Client: How does a small protein cover a surface where greasy side chains lie among acidic ones, across both helix and loops? That is the problem posed by this site on a Thermoproteota protein annotated as a hydrogenase.

The target is: MCLGIPAEVKEVKGNIAVVDFGDGVLREIDAGALEGFKPGDIVIVHAGVAIERLDEDRAREMMRVIEAFISDLERKADELERLFQVEEMVEKQ

The starting helical minibinder is: SARELMEYLREAIREFRGGDLELIRRVARELERYHREEIRNPLISSVFGQTIEGLKNYGEREENFERFVRILIKLIEINEAVKRAAQ

Consultant: It has to bury hydrophobic surface without leaving polar groups stranded. All structures and effects on binding here are computed, not measured, and reflect how a predictive model judges the interface.

Client: Take binder edits G19W and I71Y. Loop residue Gly19 grazes target Phe21 and Arg27, while Ile71 in helix 4 rests on target Leu73 and Glu74.

Consultant: Predicted affinity is much lower, so the start remains the reference, the best design so far. Trp19 settles against target Phe21 and Arg27, and Tyr71 trades target Leu73 for Ala77. Contacts vanish elsewhere, suggesting that one or both rings displace the binder.

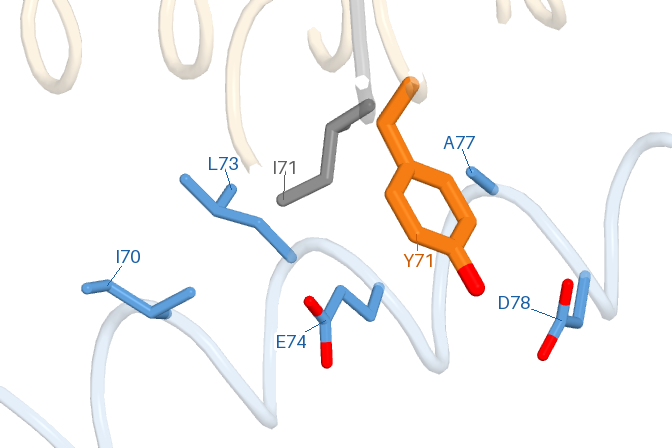
I71Y with target Leu73, Glu74 and Ala77, showing the old side chain in gray, the new in orange and target residues in blue. Only one of the repeated predictions is pictured each time, with dashes for its possible hydrogen bonds; the description keeps to bonds found in a majority of the models.

Client: What about F68L? Phe68 in helix 4 touches target Phe69 and Ile70.

Consultant: This mutant is a better predicted binder and becomes the reference. Leu68 keeps only target Ile70, but binder Thr51 now reaches target Leu73. The smaller side chain may let the neighboring helix settle closer.

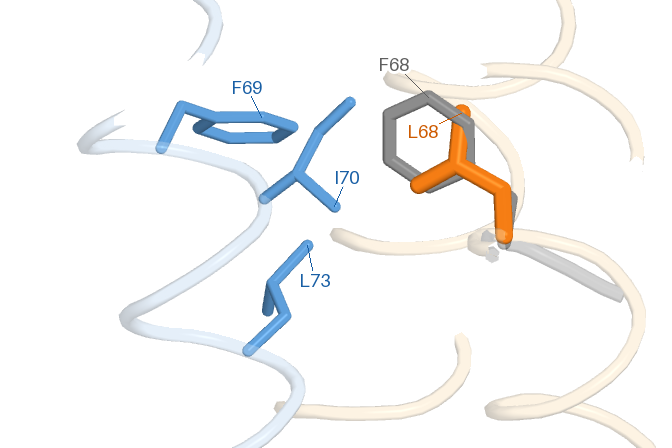
F68L beside target Phe69, Ile70 and Leu73.

Client: And R3K, L43V and E53V? In helix 3, Leu43 meets target Leu80. Binder Arg3 and Glu53 have no steady partners.

Consultant: Predicted affinity is about the same, and the reference stays. Val43 still meets target Leu80, and Val53 finds target Met1, while contacts with target Phe84 and Val86 drop away elsewhere. Gains and losses may cancel.

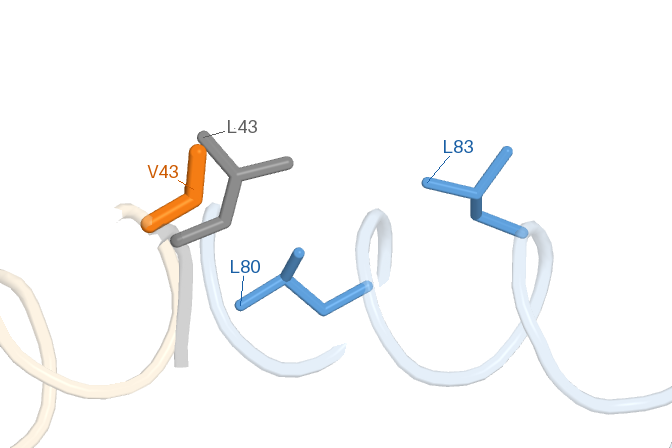
L43V near target Leu80 and Leu83.

Client: How about R3E, R17D and Y58F? Arg3 is off the interface, and loop residue Arg17 brushes target Arg27. Tyr58 in helix 3 hydrogen-bonds to the target Cys2 backbone and touches target Gly4, Ile5, Ile66 and Phe69.

Consultant: The set is predicted to be harmless, but is not kept. Phe58 loses the hydrogen bond and holds only target Ile66 and Phe69, so the hydroxyl seems dispensable here.

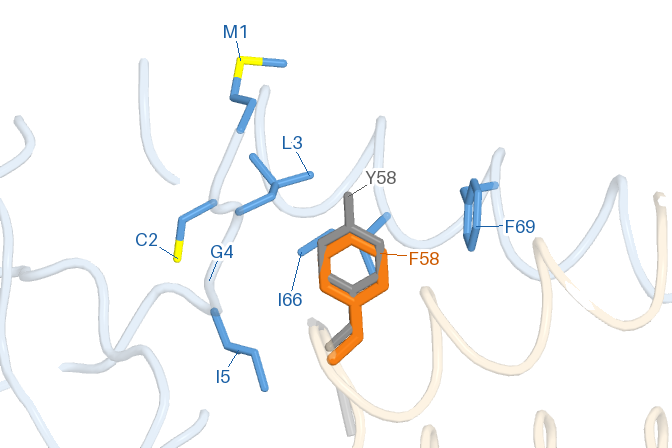
Y58F among target Cys2, Gly4, Ile5, Ile66 and Phe69.

Client: What do E60T and E62H do? Loop residue Glu60 lies against target Phe21 and hydrogen-bonds to the backbone of target Ala47 and Gly48. Glu62 in helix 4 sits near another acid, target Asp23.

Consultant: They make a poorer predicted binder and are dropped. His62 contacts target Asp23, but Thr60 makes neither hydrogen bond, and binder Tyr58 loses its own. Those losses may outweigh any relief of repulsion.

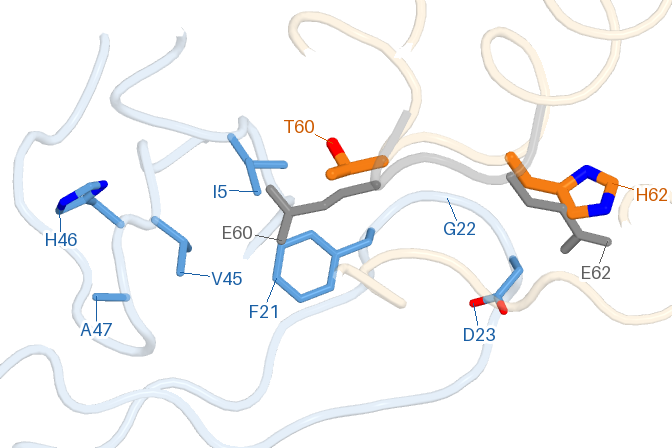
E60T and E62H with target Phe21, Asp23 and Ala47.

Client: Consider Y8F and R61K. Tyr8 in helix 1 has no steady target contact. Loop residue Arg61 touches target Phe21 and hydrogen-bonds to its backbone.

Consultant: Predicted affinity is higher, and both edits enter the reference. Lys61 touches target Phe21 without the hydrogen bond, and Phe8 stays off the interface. The contacts don't explain the gain, and neither edit can claim it alone.

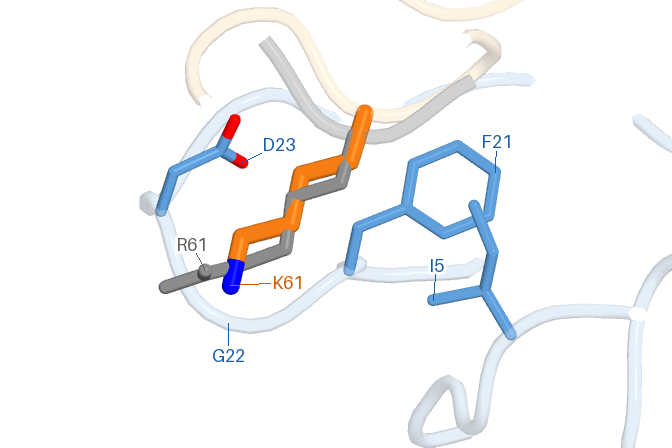
R61K beside target Ile5, Phe21 and Asp23.

Client: What if K61R and L68F restore those starting residues? Lys61 touches target Phe21, and Leu68 touches target Ile70.

Consultant: That is predicted to be harmful, so the reference stands. Arg61 shifts to target Met63. Phe68 adds target Phe69 and Leu73, while binder Thr51 loses its contact with the latter. This fits the idea that the ring holds helix 3 away, though Arg61 may contribute.

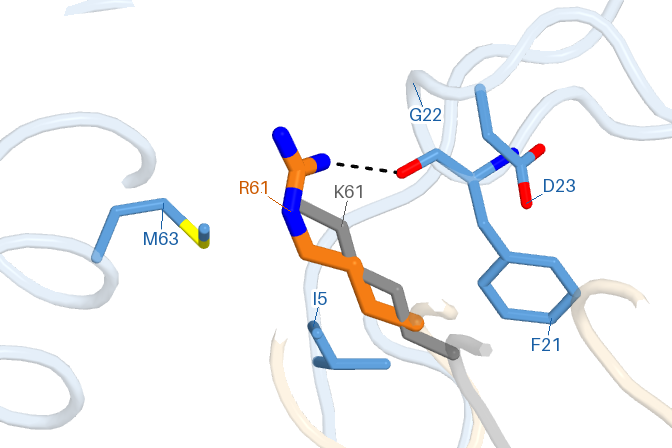
K61R with target Phe21 and Met63.

Client: And R14E with L75E? Arg14 in helix 1 lacks a steady partner, and Leu75 in helix 4 rests on target Ala77.

Consultant: Predicted affinity hardly moves, and neither is kept. Glu75 only skims target Ala77, but binder Ile44 gains target Leu80 and binder Gln50 hydrogen-bonds to target Lys76, perhaps compensating.

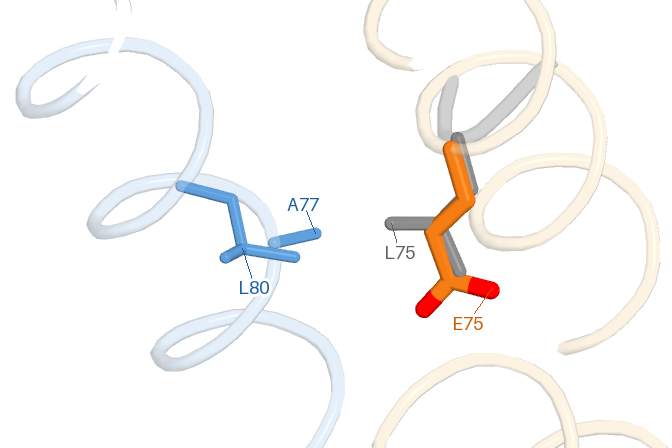
L75E near target Ala77 and Leu80.

Client: How do R17K, G54D and K61E fare? Arg17 brushes target Arg27, Gly54 in helix 3 scarcely reaches target Met1 and Phe69, and Lys61 touches target Phe21.

Consultant: Predicted affinity is lower, and the mutant is set aside. Lys17 behaves as before, Asp54 meets target Leu73, and Glu61 touches target Ile5 and Phe21, close to target Asp23. An acid on hydrophobic surface and an acid beside a like charge are both plausible costs.

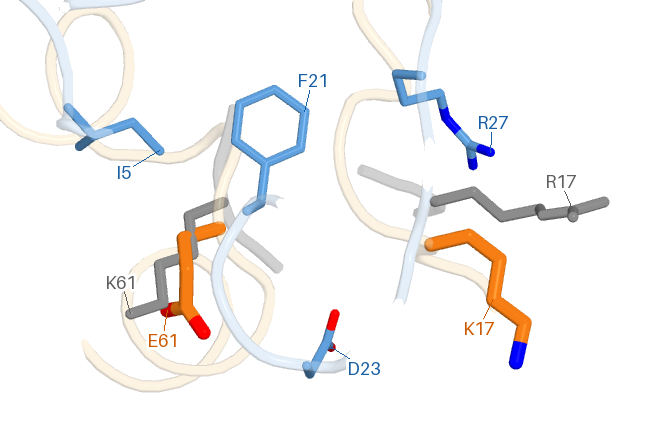
K61E and R17K with target Phe21, Asp23 and Arg27.

Client: What about R17M, E60D and K61D? Arg17 grazes target Arg27. Glu60 and Lys61 touch target Phe21, and Glu60 bonds to the backbone of target Ala47 and Gly48.

Consultant: This is a far poorer predicted binder and is discarded. Met17 still just grazes its partner, Asp60 keeps only the bond to target Ala47, and Asp61 hardly reaches the target. Binder Tyr58 also loses its hydrogen bond. The aspartates may be too short to seat this loop.

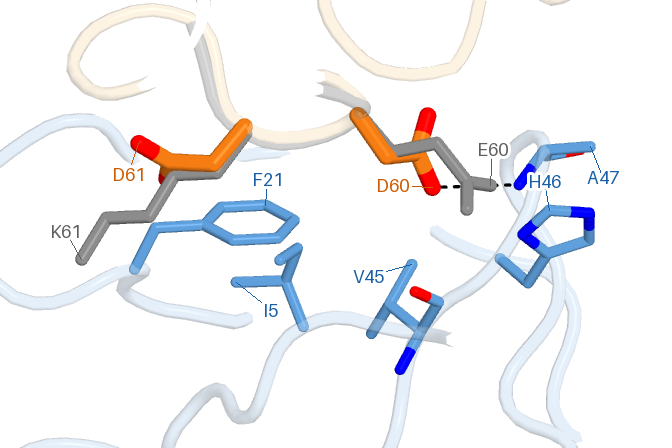
E60D and K61D near target Ile5, Phe21 and Ala47, with the old binder overlaid on the new pose.

Client: And G18S with I44S? The loop backbone at Gly18 hydrogen-bonds to target Arg27, and Ile44 in helix 3 touches target Phe84.

Consultant: The pair is predicted to be neutral and is not adopted. Ser18 keeps that bond, adds one to target Asp23 and touches target Phe21. This may offset Ser44 largely letting go of target Phe84.

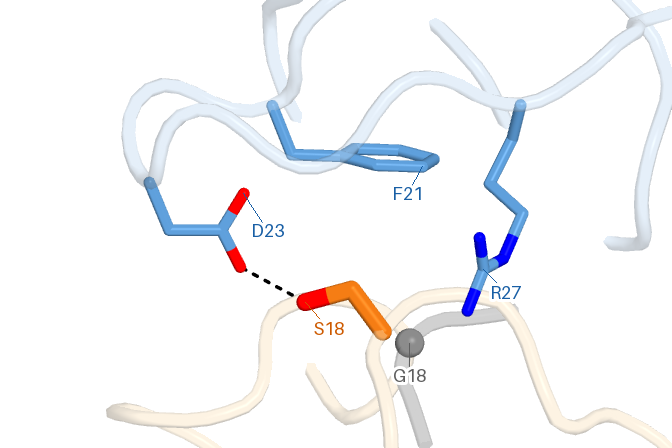
G18S beside target Phe21, Asp23 and Arg27.

Client: What happens with T51V and I71V? Thr51 in helix 3 and Ile71 share target Leu73, and Ile71 also meets target Glu74.

Consultant: Predicted affinity is similar, leaving the reference in place. Val51 holds target Leu73, joined by binder Gln50, while Val71 keeps only target Glu74. Helix 3 may cover what the shorter residue gives up.

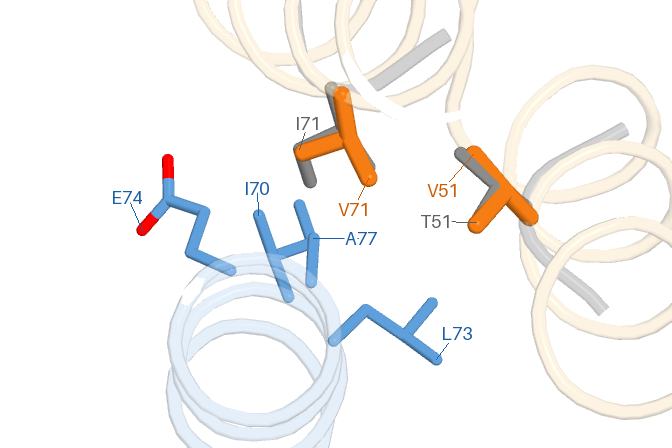
I71V and T51V with target Leu73 and Glu74.

Client: What about R17K alone? Arg17 makes only glancing contact with target Arg27.

Consultant: It is predicted to be harmless, and is not carried forward. Lys17 is just as peripheral, despite some contact shifts elsewhere. That points to G54D, K61E or both as the likely cost when they accompany it.

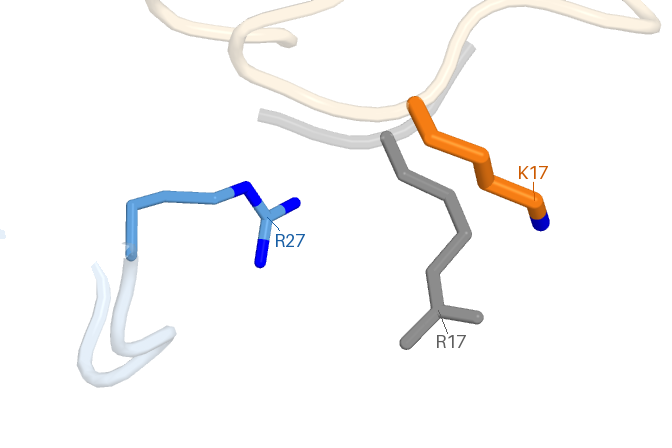
R17K beside target Arg27.

Client: Take L31A, G54Y and E62P. Leu31 in helix 2 is off the interface, Gly54 skims target Met1 and Phe69, and Glu62 lies near target Asp23.

Consultant: Together they are predicted to be helpful, giving a new reference. Tyr54 spans target Met1, Phe69 and Leu73, Pro62 rests on target Phe21 and Asp23, and Ala31 has no steady contact. Filling a hydrophobic gap and removing a repulsion could both help, but their shares can't be separated.

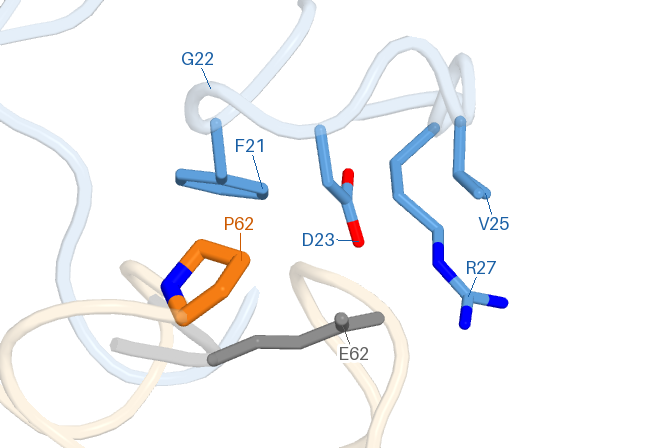
E62P with target Phe21, Asp23 and Val25.

Client: And R67Y? Arg67 in helix 4 forms salt bridges with target Glu67 and Glu74, hydrogen-bonds to target Ser71 and lies on target Ile70.

Consultant: Predicted affinity is essentially unchanged, and the reference keeps arginine. Tyr67 touches target Ile70 and Glu74, hydrogen-bonding to the latter. Packing plus a polar contact can apparently stand in for the salt bridges.

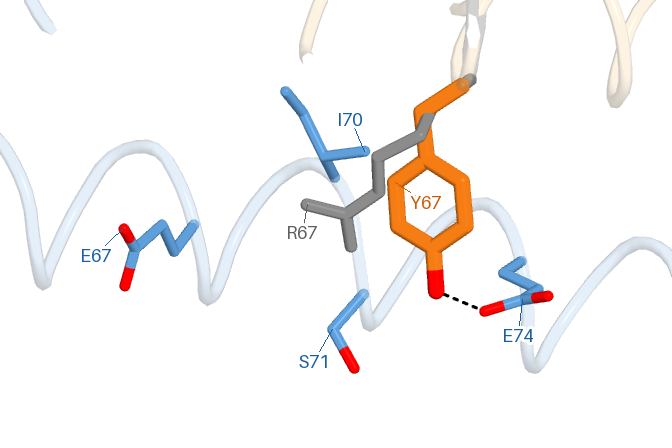
R67Y among target Glu67, Ile70, Ser71 and Glu74.

Client: How about L21M and Y54W? Leu21 in helix 2 touches target Ala47, and Tyr54 covers target Met1, Phe69 and Leu73.

Consultant: The mutant is a comparable predicted binder and is not kept. Met21 retains target Ala47, Trp54 retains target Phe69 and Leu73, and binder Asn57 rearranges its bonds to the target's N-terminal loop. Either ring seems to cover the patch adequately.

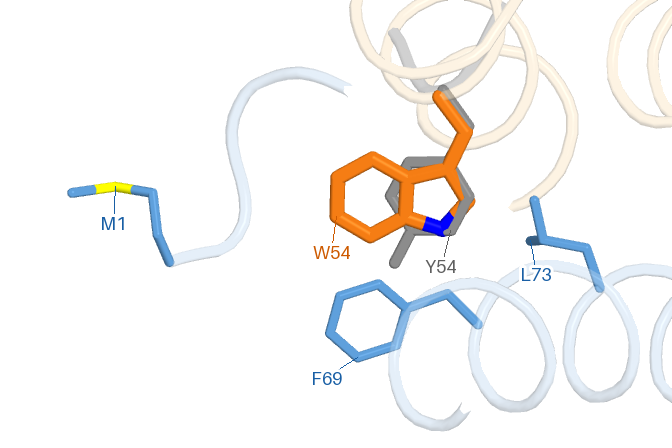
Y54W beside target Met1, Phe69 and Leu73.

Client: What do E60K, R67N and A85M do? Glu60 bonds to the backbone of target Ala47 and Gly48, Arg67 pairs with target Glu67 and Glu74, and Ala85 in helix 4 brushes target Glu91.

Consultant: Predicted affinity is far lower, so the reference holds. Lys60 touches target Ile5, Phe21 and Val45 without those bonds. Asn67 merely grazes target Ile70, as Met85 does target Phe84, and binder Asn57 loses hydrogen bonds too. Removing polar anchors in separate places probably contributes.

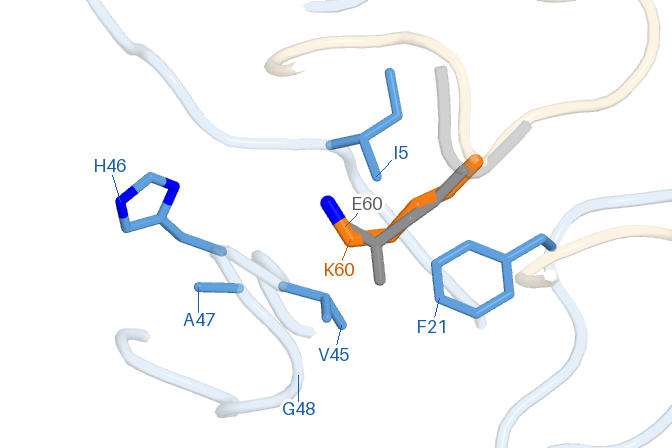
E60K with target Phe21, Val45, Ala47 and Gly48.

Client: Which design comes out best overall?

Consultant: The one carrying Y8F, L31A, G54Y, R61K, E62P and F68L. Its predicted affinity is far higher than the start's, and its interface is modelled with confidence.

Its sequence is: SARELMEFLREAIREFRGGDLELIRRVAREAERYHREEIRNPLISSVFGQTIEYLKNYGEKPENFERLVRILIKLIEINEAVKRAAQ

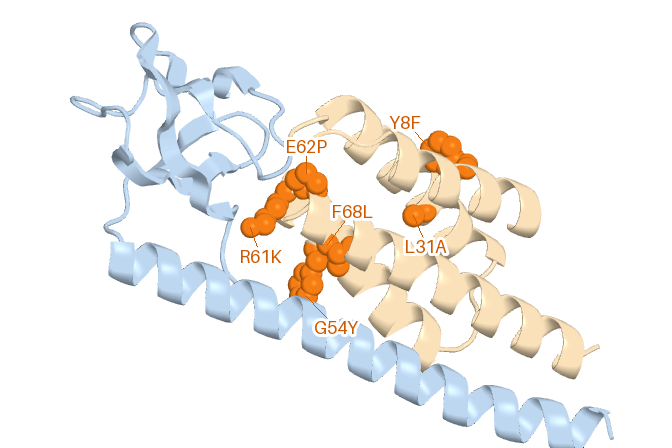
The final complex, with the target pale blue, the binder pale orange and side chains that differ from the start as orange spheres.

Client: So what does this target want from a binder?

Consultant: The predictions favor hydrophobic cover along the target helix. Binder Tyr54 and Tyr58 meet at target Phe69, Leu68 and Ile71 cover target Ile70 and Leu73, and Leu43, Ile44, Val47, Ile78 and Val82 cover target Leu80 and Phe84. Size depends on location: an aromatic ring appears to suit binder position 54, whereas leucine beats phenylalanine at 68, the only gain traced to a single edit.

At the target's loops, they favor binder Glu60, whose carboxylate reaches the backbone of target Ala47 and Gly48. Every mutant replacing it fares worse, though each carries other edits. Binder Gly18 and Asn57 add hydrogen bonds, and Lys61 and Pro62 belong to favored combinations. Binder position 67 accepts arginine or tyrosine, both able to pack and donate a hydrogen bond.

With less certainty, because the edits come in groups, they argue against shortening binder Glu60 or reversing its charge, acids at binder positions 54 and 61, and large rings at 19 and 71 together.